Scientist: Which surface does this minibinder cover on small ribosomal subunit protein uS5c from Emiliania huxleyi?

The target sequence: MVDRKRNYKDRDNRVEWEERVVSVQRVTKVVKGGKKLSFRAVVVVGDQQGKVGVGVGKASDVSTAVRKGVTDGKKNVITVPLTSSNSIPHKINGRFGAAKLVLRPSAPGCGVIAGGAPRIVLELAGIKNILSKQLGSNSLLNNARATIDGLSNLRTFVA

The starting binder: RFVVLDPDMSLEEKLERARRFVEEIRDSRGVRMGVYRDEDGNYVLVVRDDRGNRLEIRASTKEDANEILFFITRRIQEYSQISFRFDPEKLN

Folding the sequences together gives this model.
């Protein structure tokens, strides 16, 4: 061990964030005089140590849209209370828009059982063992946000 | 492996070469992509994996650069096992 413990700010500035693009879509904007093409990116950022965020960016090019999504995701980071088995402490539901999912703890070795967008969020949060089920809309953005909703409502103990 | 495409290639050929490159790296754990401008004002697209493979593509218009980047991004998403991130700060 060569380094001292880091505070929250040092952790955010020095920890290497994983950034994963969930989707990029072309978006046509109708303006006077015609159509303009832009791109919308949905991005997940996480440190694999409990911090994870979802962001959206829009721009006239793909790279800038993704960069804005990363910046947005880093502003919206939550901290997940990971168990010693790299799972969650209790069952929780998550919702956003028409998206709904259930998250359940699981034992070491079970892996991450999740569909597309929720899987990305759970993995970048550092969760290694979890069961999930999508119950509503297929929207990639809304399911990523529903996962964040569920994770943000986790409690570490119950009175 | 470091691959630099001929700047004078047609857009269609650049896309096909990009497709082959993405296929070659489908087993990589991480892909980074970036876009920057060279001294002549061209858009330079860089795709790197975590195993030392690198693709560099030049495009003279923003429209072509966006098409190539969108195409590559969609192809990476098809392989679900590729984690990728954008890090334009390392490419400027």

Colleague: It covers a target strand running from E19 to R26, nearby F39, and the loop and helix carrying D61, V62, S63, V66 and R67. Valines make the patch hydrophobic, with charged residues around them. The binder meets it with its second helix and fifth strand. The structures here are computed, and every effect on binding is a prediction from them, not a measurement.

Scientist: Round one changes the binder's F to L at position 84 and F to Y at 86. These strand residues rest on target V21 and V66, respectively. What happens?

Colleague: Predicted binding is about the same, so neither mutation is kept. The leucine still meets target V21, and the tyrosine spreads over target V21, V62, S63 and V66. Touching more residues brings no evident benefit here.

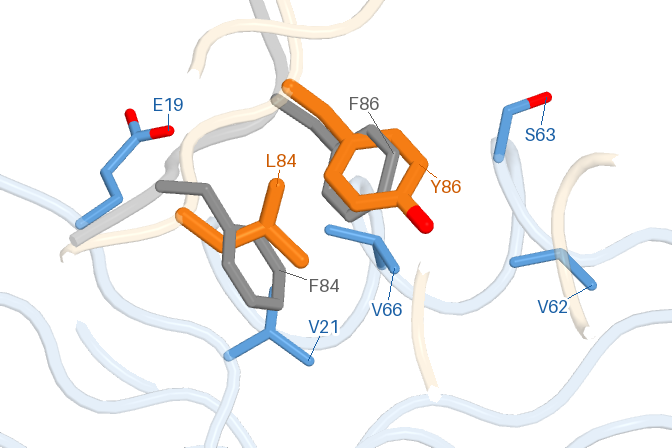
F to Y at 86 and F to L at 84, old side chains gray and new orange, with target residues including V21 and V66 in blue. Throughout, dashed lines are the polar contacts of just the one model drawn; the discussion ignores those that don't recur across predictions.

Scientist: What about I to L at position 82, S to A at 83 and F to I at 86? The first has no stable partner, the serine hydrogen-bonds to target R20, and the phenylalanine lies against target V66.

Colleague: Again predicted binding hardly moves, and the start remains the working design. The alanine leans on target R20 without the hydrogen bond, and the new isoleucine meets target S63 and V66. Both smaller side chains seem tolerated.

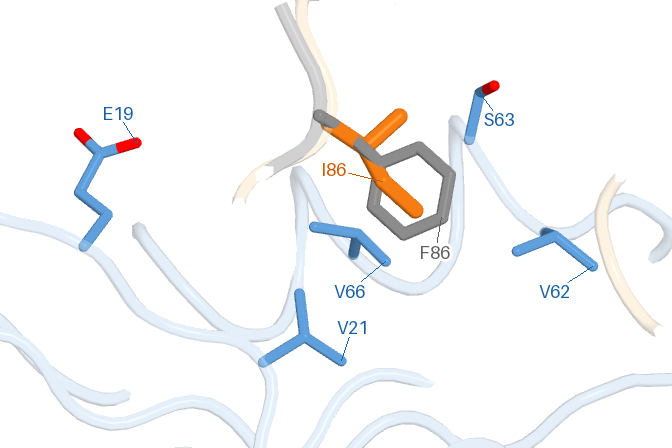
F to I at position 86, with target V21, S63 and V66.

Scientist: Round three pairs F to I at position 86, over target V66, with R to Q at 74, where the helix's arginine only grazes target V24.

Colleague: This is a far better predicted binder and becomes the working design. The glutamine hydrogen-bonds to the backbone of target V24, the isoleucine stays on target V66, and binder F84 gains a backbone hydrogen bond with target V21. Since the isoleucine also appears in the neutral second round, the glutamine's amide is the likelier contributor, though it is not tested alone.

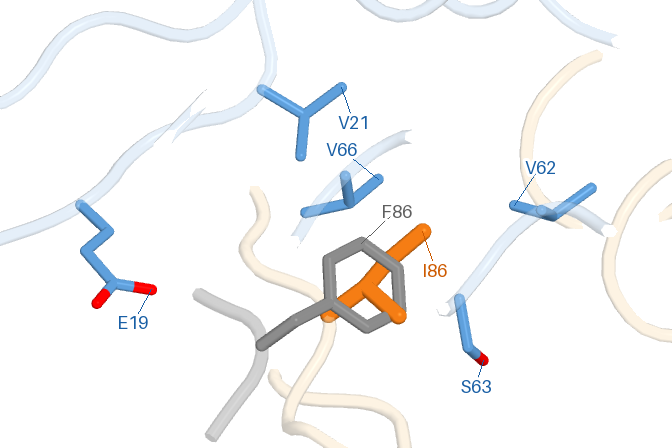
F to I at position 86, beside target V21, V62 and V66.

Scientist: From there, take Q to L at position 77, I to F at 86 and E to S at 89. The glutamine touches target S23 and bonds to target V24's backbone, the isoleucine sits on target V66, and the loop glutamate has no lasting contact.

Colleague: Together they are predicted to impair binding greatly and are dropped. The leucine covers target V21 through S23, and the phenylalanine meets target S63 and V66. However, salt bridges to target D61 and E19 disappear, as does binder N66's hydrogen bond to target V62. Those polar losses may outweigh the added packing.

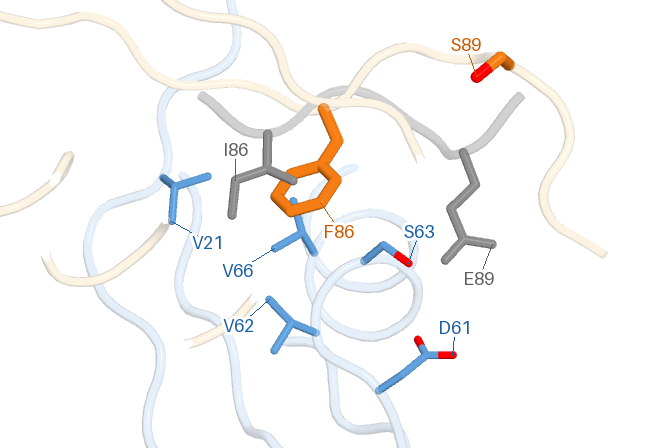
I to F at 86 and E to S at 89, near target D61, S63 and V66.

Scientist: Round five has S to P at position 80, F to L at 84 and E to D at 89. Only the phenylalanine has a regular partner, target V21, through both backbone and side chain.

Colleague: The result is a poorer predicted binder, so the working design stands. The leucine preserves both contacts, and the proline's backbone bonds to target R119. The salt bridges to target D61 and E19 are again lost, which may explain the decline.

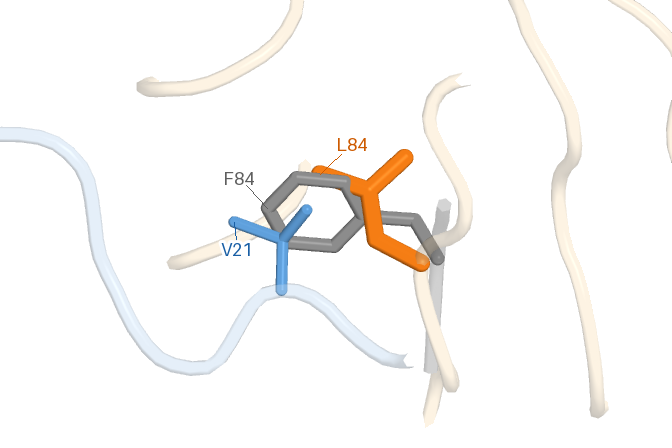
F to L at position 84, against target V21.

Scientist: Suppose F to L at position 84 and E to D at 89 come instead with Q to L at 77, replacing the glutamine on target S23 and V24?

Colleague: That combination is predicted to improve binding, and all three carry forward. Binder L77 lies across target V21, V22 and S23, binder L84 holds target V21, and the aspartate finds no regular partner. Leucine plausibly suits this valine-rich strand. The contrast with round five points to gaining that leucine, omitting the proline, or both.

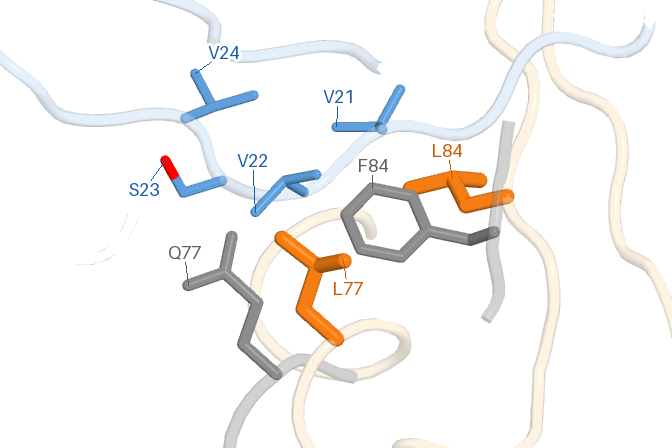
Q to L at 77 and F to L at 84, along target V21 through V24.

Scientist: Next come R to E at position 20, I to L at 82 and S to A at 83. The binder's arginine, in its first helix, has no stable target contact. The isoleucine brushes target R20, and the serine rests against it.

Colleague: Predicted binding is essentially unchanged, and none is kept. The alanine still touches target R20, while the other two lack steady partners. As in round two, the serine's hydroxyl looks dispensable.

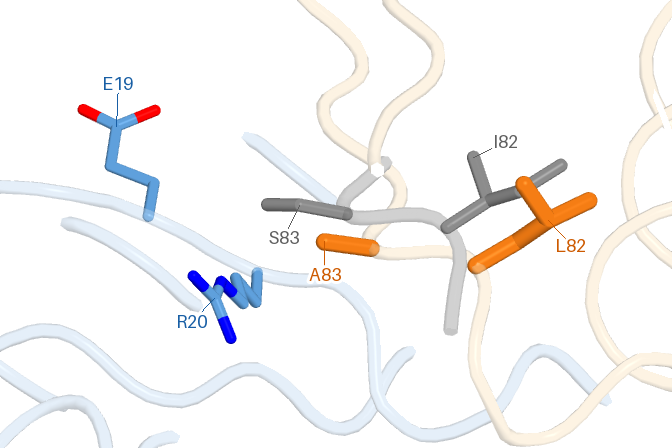
S to A at 83 and I to L at 82, with target E19 and R20.

Scientist: Round eight brings L to M at position 69, F to E at 70 and I to Y at 86. The leucine touches target V62, the phenylalanine spans target V24, Q25, R26, F39 and V62, and the isoleucine meets target V21 and V66.

Colleague: This much poorer predicted binder is discarded. It cannot be placed reliably on the target, so its contacts are unknown. A charged glutamate in a largely hydrophobic site is a plausible cause, but the other mutations may contribute.

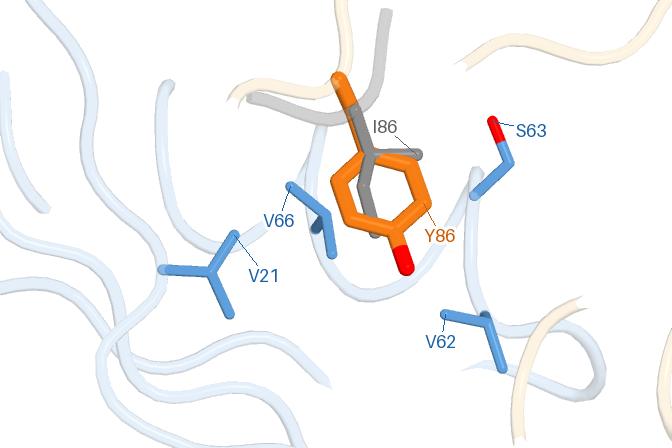
I to Y at position 86, with target V21, V62, S63 and V66.

Scientist: And F to R at position 2, M to L at 9 and I to L at 68? They sit in the first strand, a loop and the second helix, none in sustained contact with the target.

Colleague: They are predicted to improve binding slightly and join the working design. The new residues also stay off the target, although binder L69 now reaches target S63. The contacts do not clearly explain this small gain.

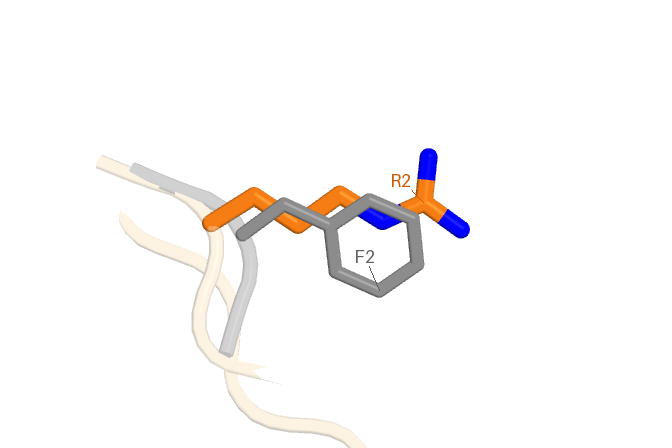
F to R at position 2, with no target residue near enough to draw.

Scientist: Round ten makes N to Y at position 66, Q to V at 74 and S to Y at 83. The asparagine touches target F39 and D61 and bonds to target V62's backbone. The glutamine bonds to target V24, and the serine meets target R20.

Colleague: Predicted binding is severely impaired, and the set is rejected. Binder Y66 retains only target D61, and the valine loses touch, though binder Y83 reaches target R20, I120 and E123. Removing both amides that grip the target's backbone probably costs more than that reach provides.

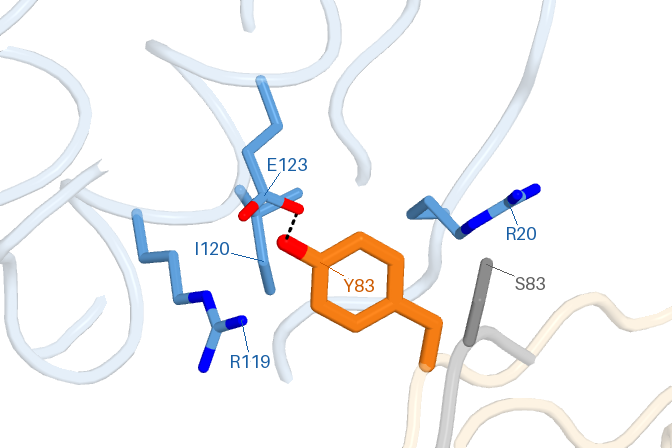
S to Y at position 83, among target R20, R119, I120 and E123.

Scientist: What of N to K at position 66, L to T at 77 and P to Y at 88? That replaces the same asparagine, the leucine over target V21 through S23, and a loop proline on target R67.

Colleague: It is a far poorer predicted binder and goes no further. The lysine touches only target D61, the threonine gives up target V21, and binder Q74 loses its bond to target V24. The tyrosine stretches from target E19 to V70, but apparently cannot make up for those losses.

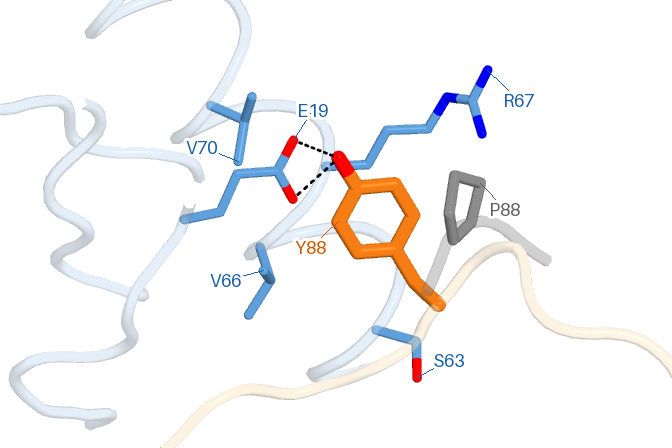
P to Y at position 88, with target E19, V66, R67 and V70.

Scientist: Round twelve takes F to L at position 70, Q to Y at 74 and I to H at 86. Beforehand, these respectively cover target V24, R26, F39 and V62, bond to target V24, and touch target V21 and V66.

Colleague: These mutations are predicted to impair binding sharply and are not adopted. No trustworthy arrangement of the complex emerges. Losing the broad ring, losing the amide or putting polar histidine against valines could each matter.

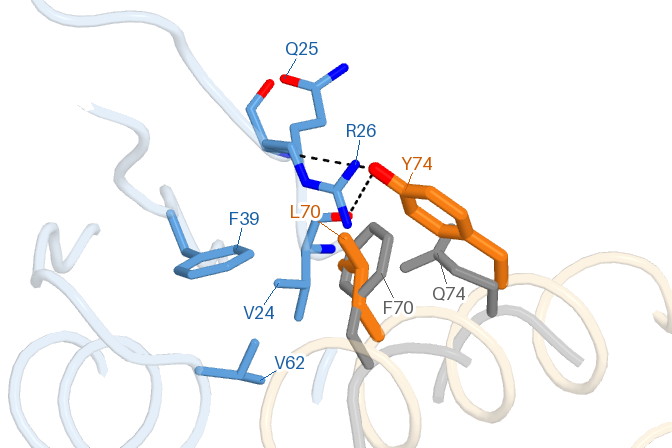
F to L at 70 and Q to Y at 74, with target V24, R26, F39 and V62.

Scientist: Now consider V to A at position 35, I to F at 86 and D to G at 89. The valine, in the second strand, skims target S63. The isoleucine meets target V21 and V66, and the aspartate now bonds to target S63, near the like-charged target D61.

Colleague: The working design stays, as this is a much poorer predicted binder. The alanine still skims target S63, the phenylalanine adds target V62 and S63, and the glycine's backbone bonds to target R67. Meanwhile binder L69 loses target S63, and binder F70 loses target V62. The ring may compete with the helix here, but aromatics at 86 fare like isoleucine in the earliest rounds, so the cause is uncertain.

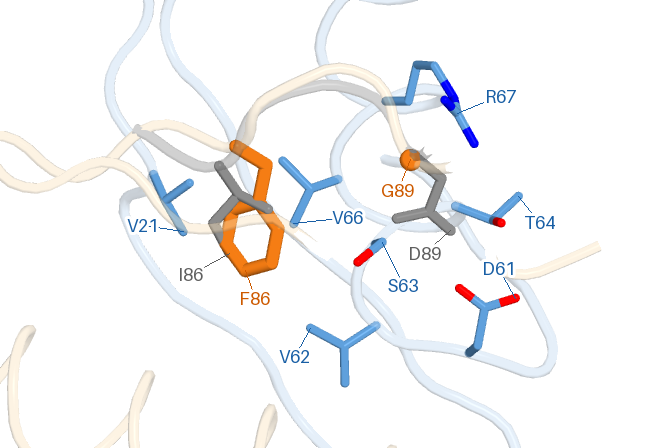
I to F at 86 and D to G at 89, with target V62, S63, V66 and R67.

Scientist: Round fourteen changes E to D at position 67, F to E at 70 and T to F at 73. Along the helix, these form a salt bridge with target R26, cover the patch around target F39, and touch target V24.

Colleague: A large impairment of binding is predicted, and nothing is retained. With no dependable model of the complex, I can only infer that charge at 70 suits the patch badly. A shorter acid at 67 or crowding at 73 could also hurt.

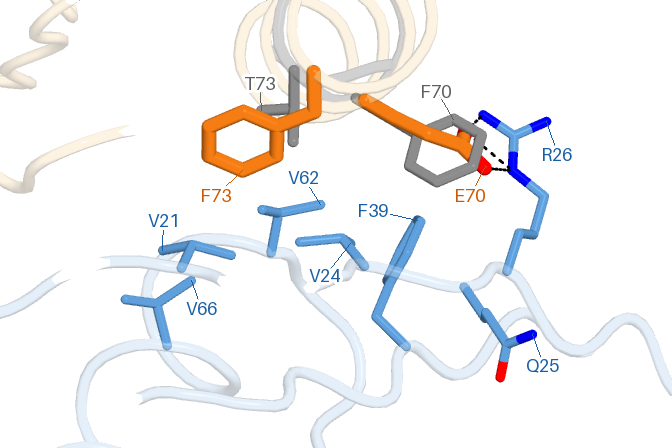
F to E at 70 and T to F at 73, facing target V24, R26 and F39.

Scientist: How about F to D at position 70, R to Y at 85 and P to D at 88? The ring covers that same patch, the arginine pairs with target E19, and the proline rests on target R67.

Colleague: This too is a far poorer predicted binder and is set aside. Its placement is uncertain. It puts an acid at the hydrophobic site and removes a salt-bridging charge, and either might be costly.

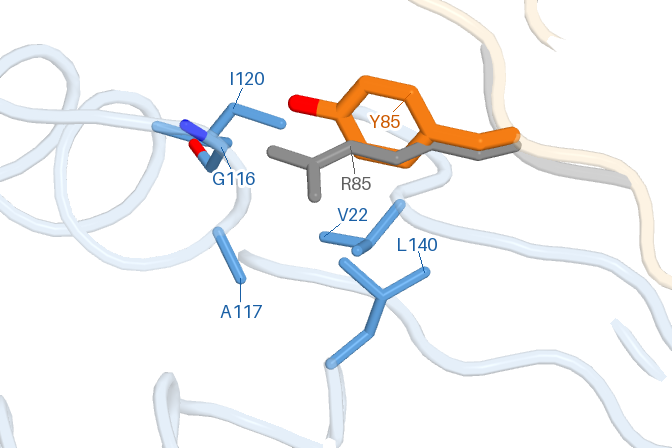
R to Y at position 85, with the old binder overlaid on the new pose near target V22, I120 and L140.

Scientist: Round sixteen has N to F at position 66, L to N at 84 and D to S at 89. Their hydrogen bonds go to target V62, V21 and S63, respectively.

Colleague: The trio is predicted to impair binding heavily and is left behind. The binder sits differently, with the phenylalanine on target E19, the new asparagine pairing backbones with target R26, and the serine at target V21 and I120. The original residues may help set how the two strands align.

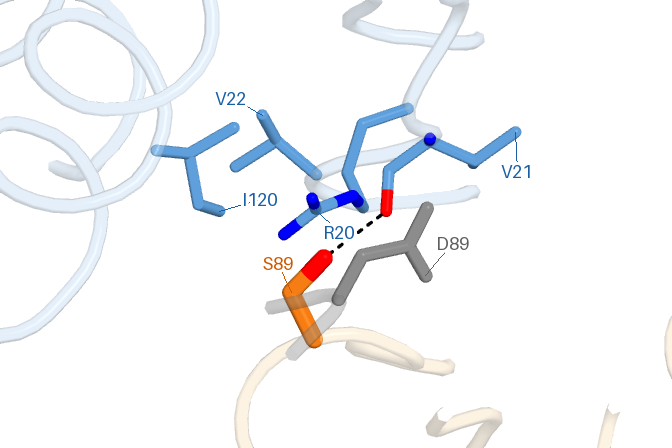
D to S at position 89, with the old binder superimposed on the new pose beside target V21 and I120.

Scientist: And N to M at position 66 with L to V at 84? The asparagine contacts target F39, D61 and V62, and the leucine holds target V21.

Colleague: The pair makes a much poorer predicted binder, with no reliable placement, and is not kept. Methionine cannot reproduce the amide's hydrogen bond, and valine has less reach than leucine, but their effects cannot be separated.

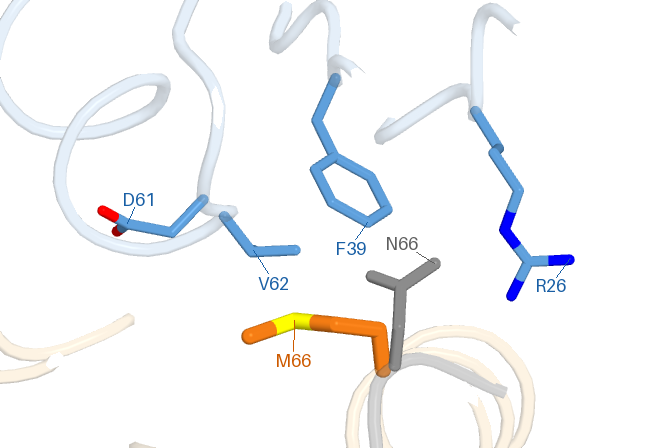
N to M at position 66, with the old binder laid over the new pose near target F39, D61 and V62.

Scientist: Which design comes out best overall?

Colleague: The working design from round nine: RRVVLDPDLSLEEKLERARRFVEEIRDSRGVRMGVYRDEDGNYVLVVRDDRGNRLEIRASTKEDANELLFFITQRILEYSQISLRIDPDKLN

It is a far better predicted binder than the start, with a confidently modeled interface. Its mutations leave the binder with R2, L9, L68, Q74, L77, L84, I86 and D89.

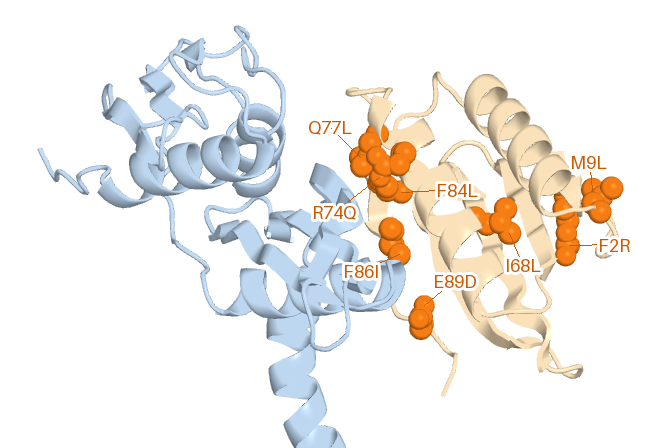
The final complex, target pale blue and binder pale orange, with side chains that differ from the start as orange spheres.

Scientist: So what does this target want from a binder?

Colleague: The predictions favor hydrophobic packing framed by hydrogen bonds to the target's backbone. On the binder's helix, that means phenylalanine at 70 over target V24, F39 and V62, leucines at 69 and 77, and amides at 66 and 74 for the backbones of target V62 and V24. On its strand, they favor leucine or phenylalanine at 84 beside target V21, and isoleucine at 86 against target V66. Binder E67 and R85 supply opposite charges for target R26 and E19.

They disfavor designs that put an acid at 70, replace the asparagine at 66, or trade backbone hydrogen bonds for bulky side chains with wider reach. Because the mutations come in groups, each single-position preference remains an inference.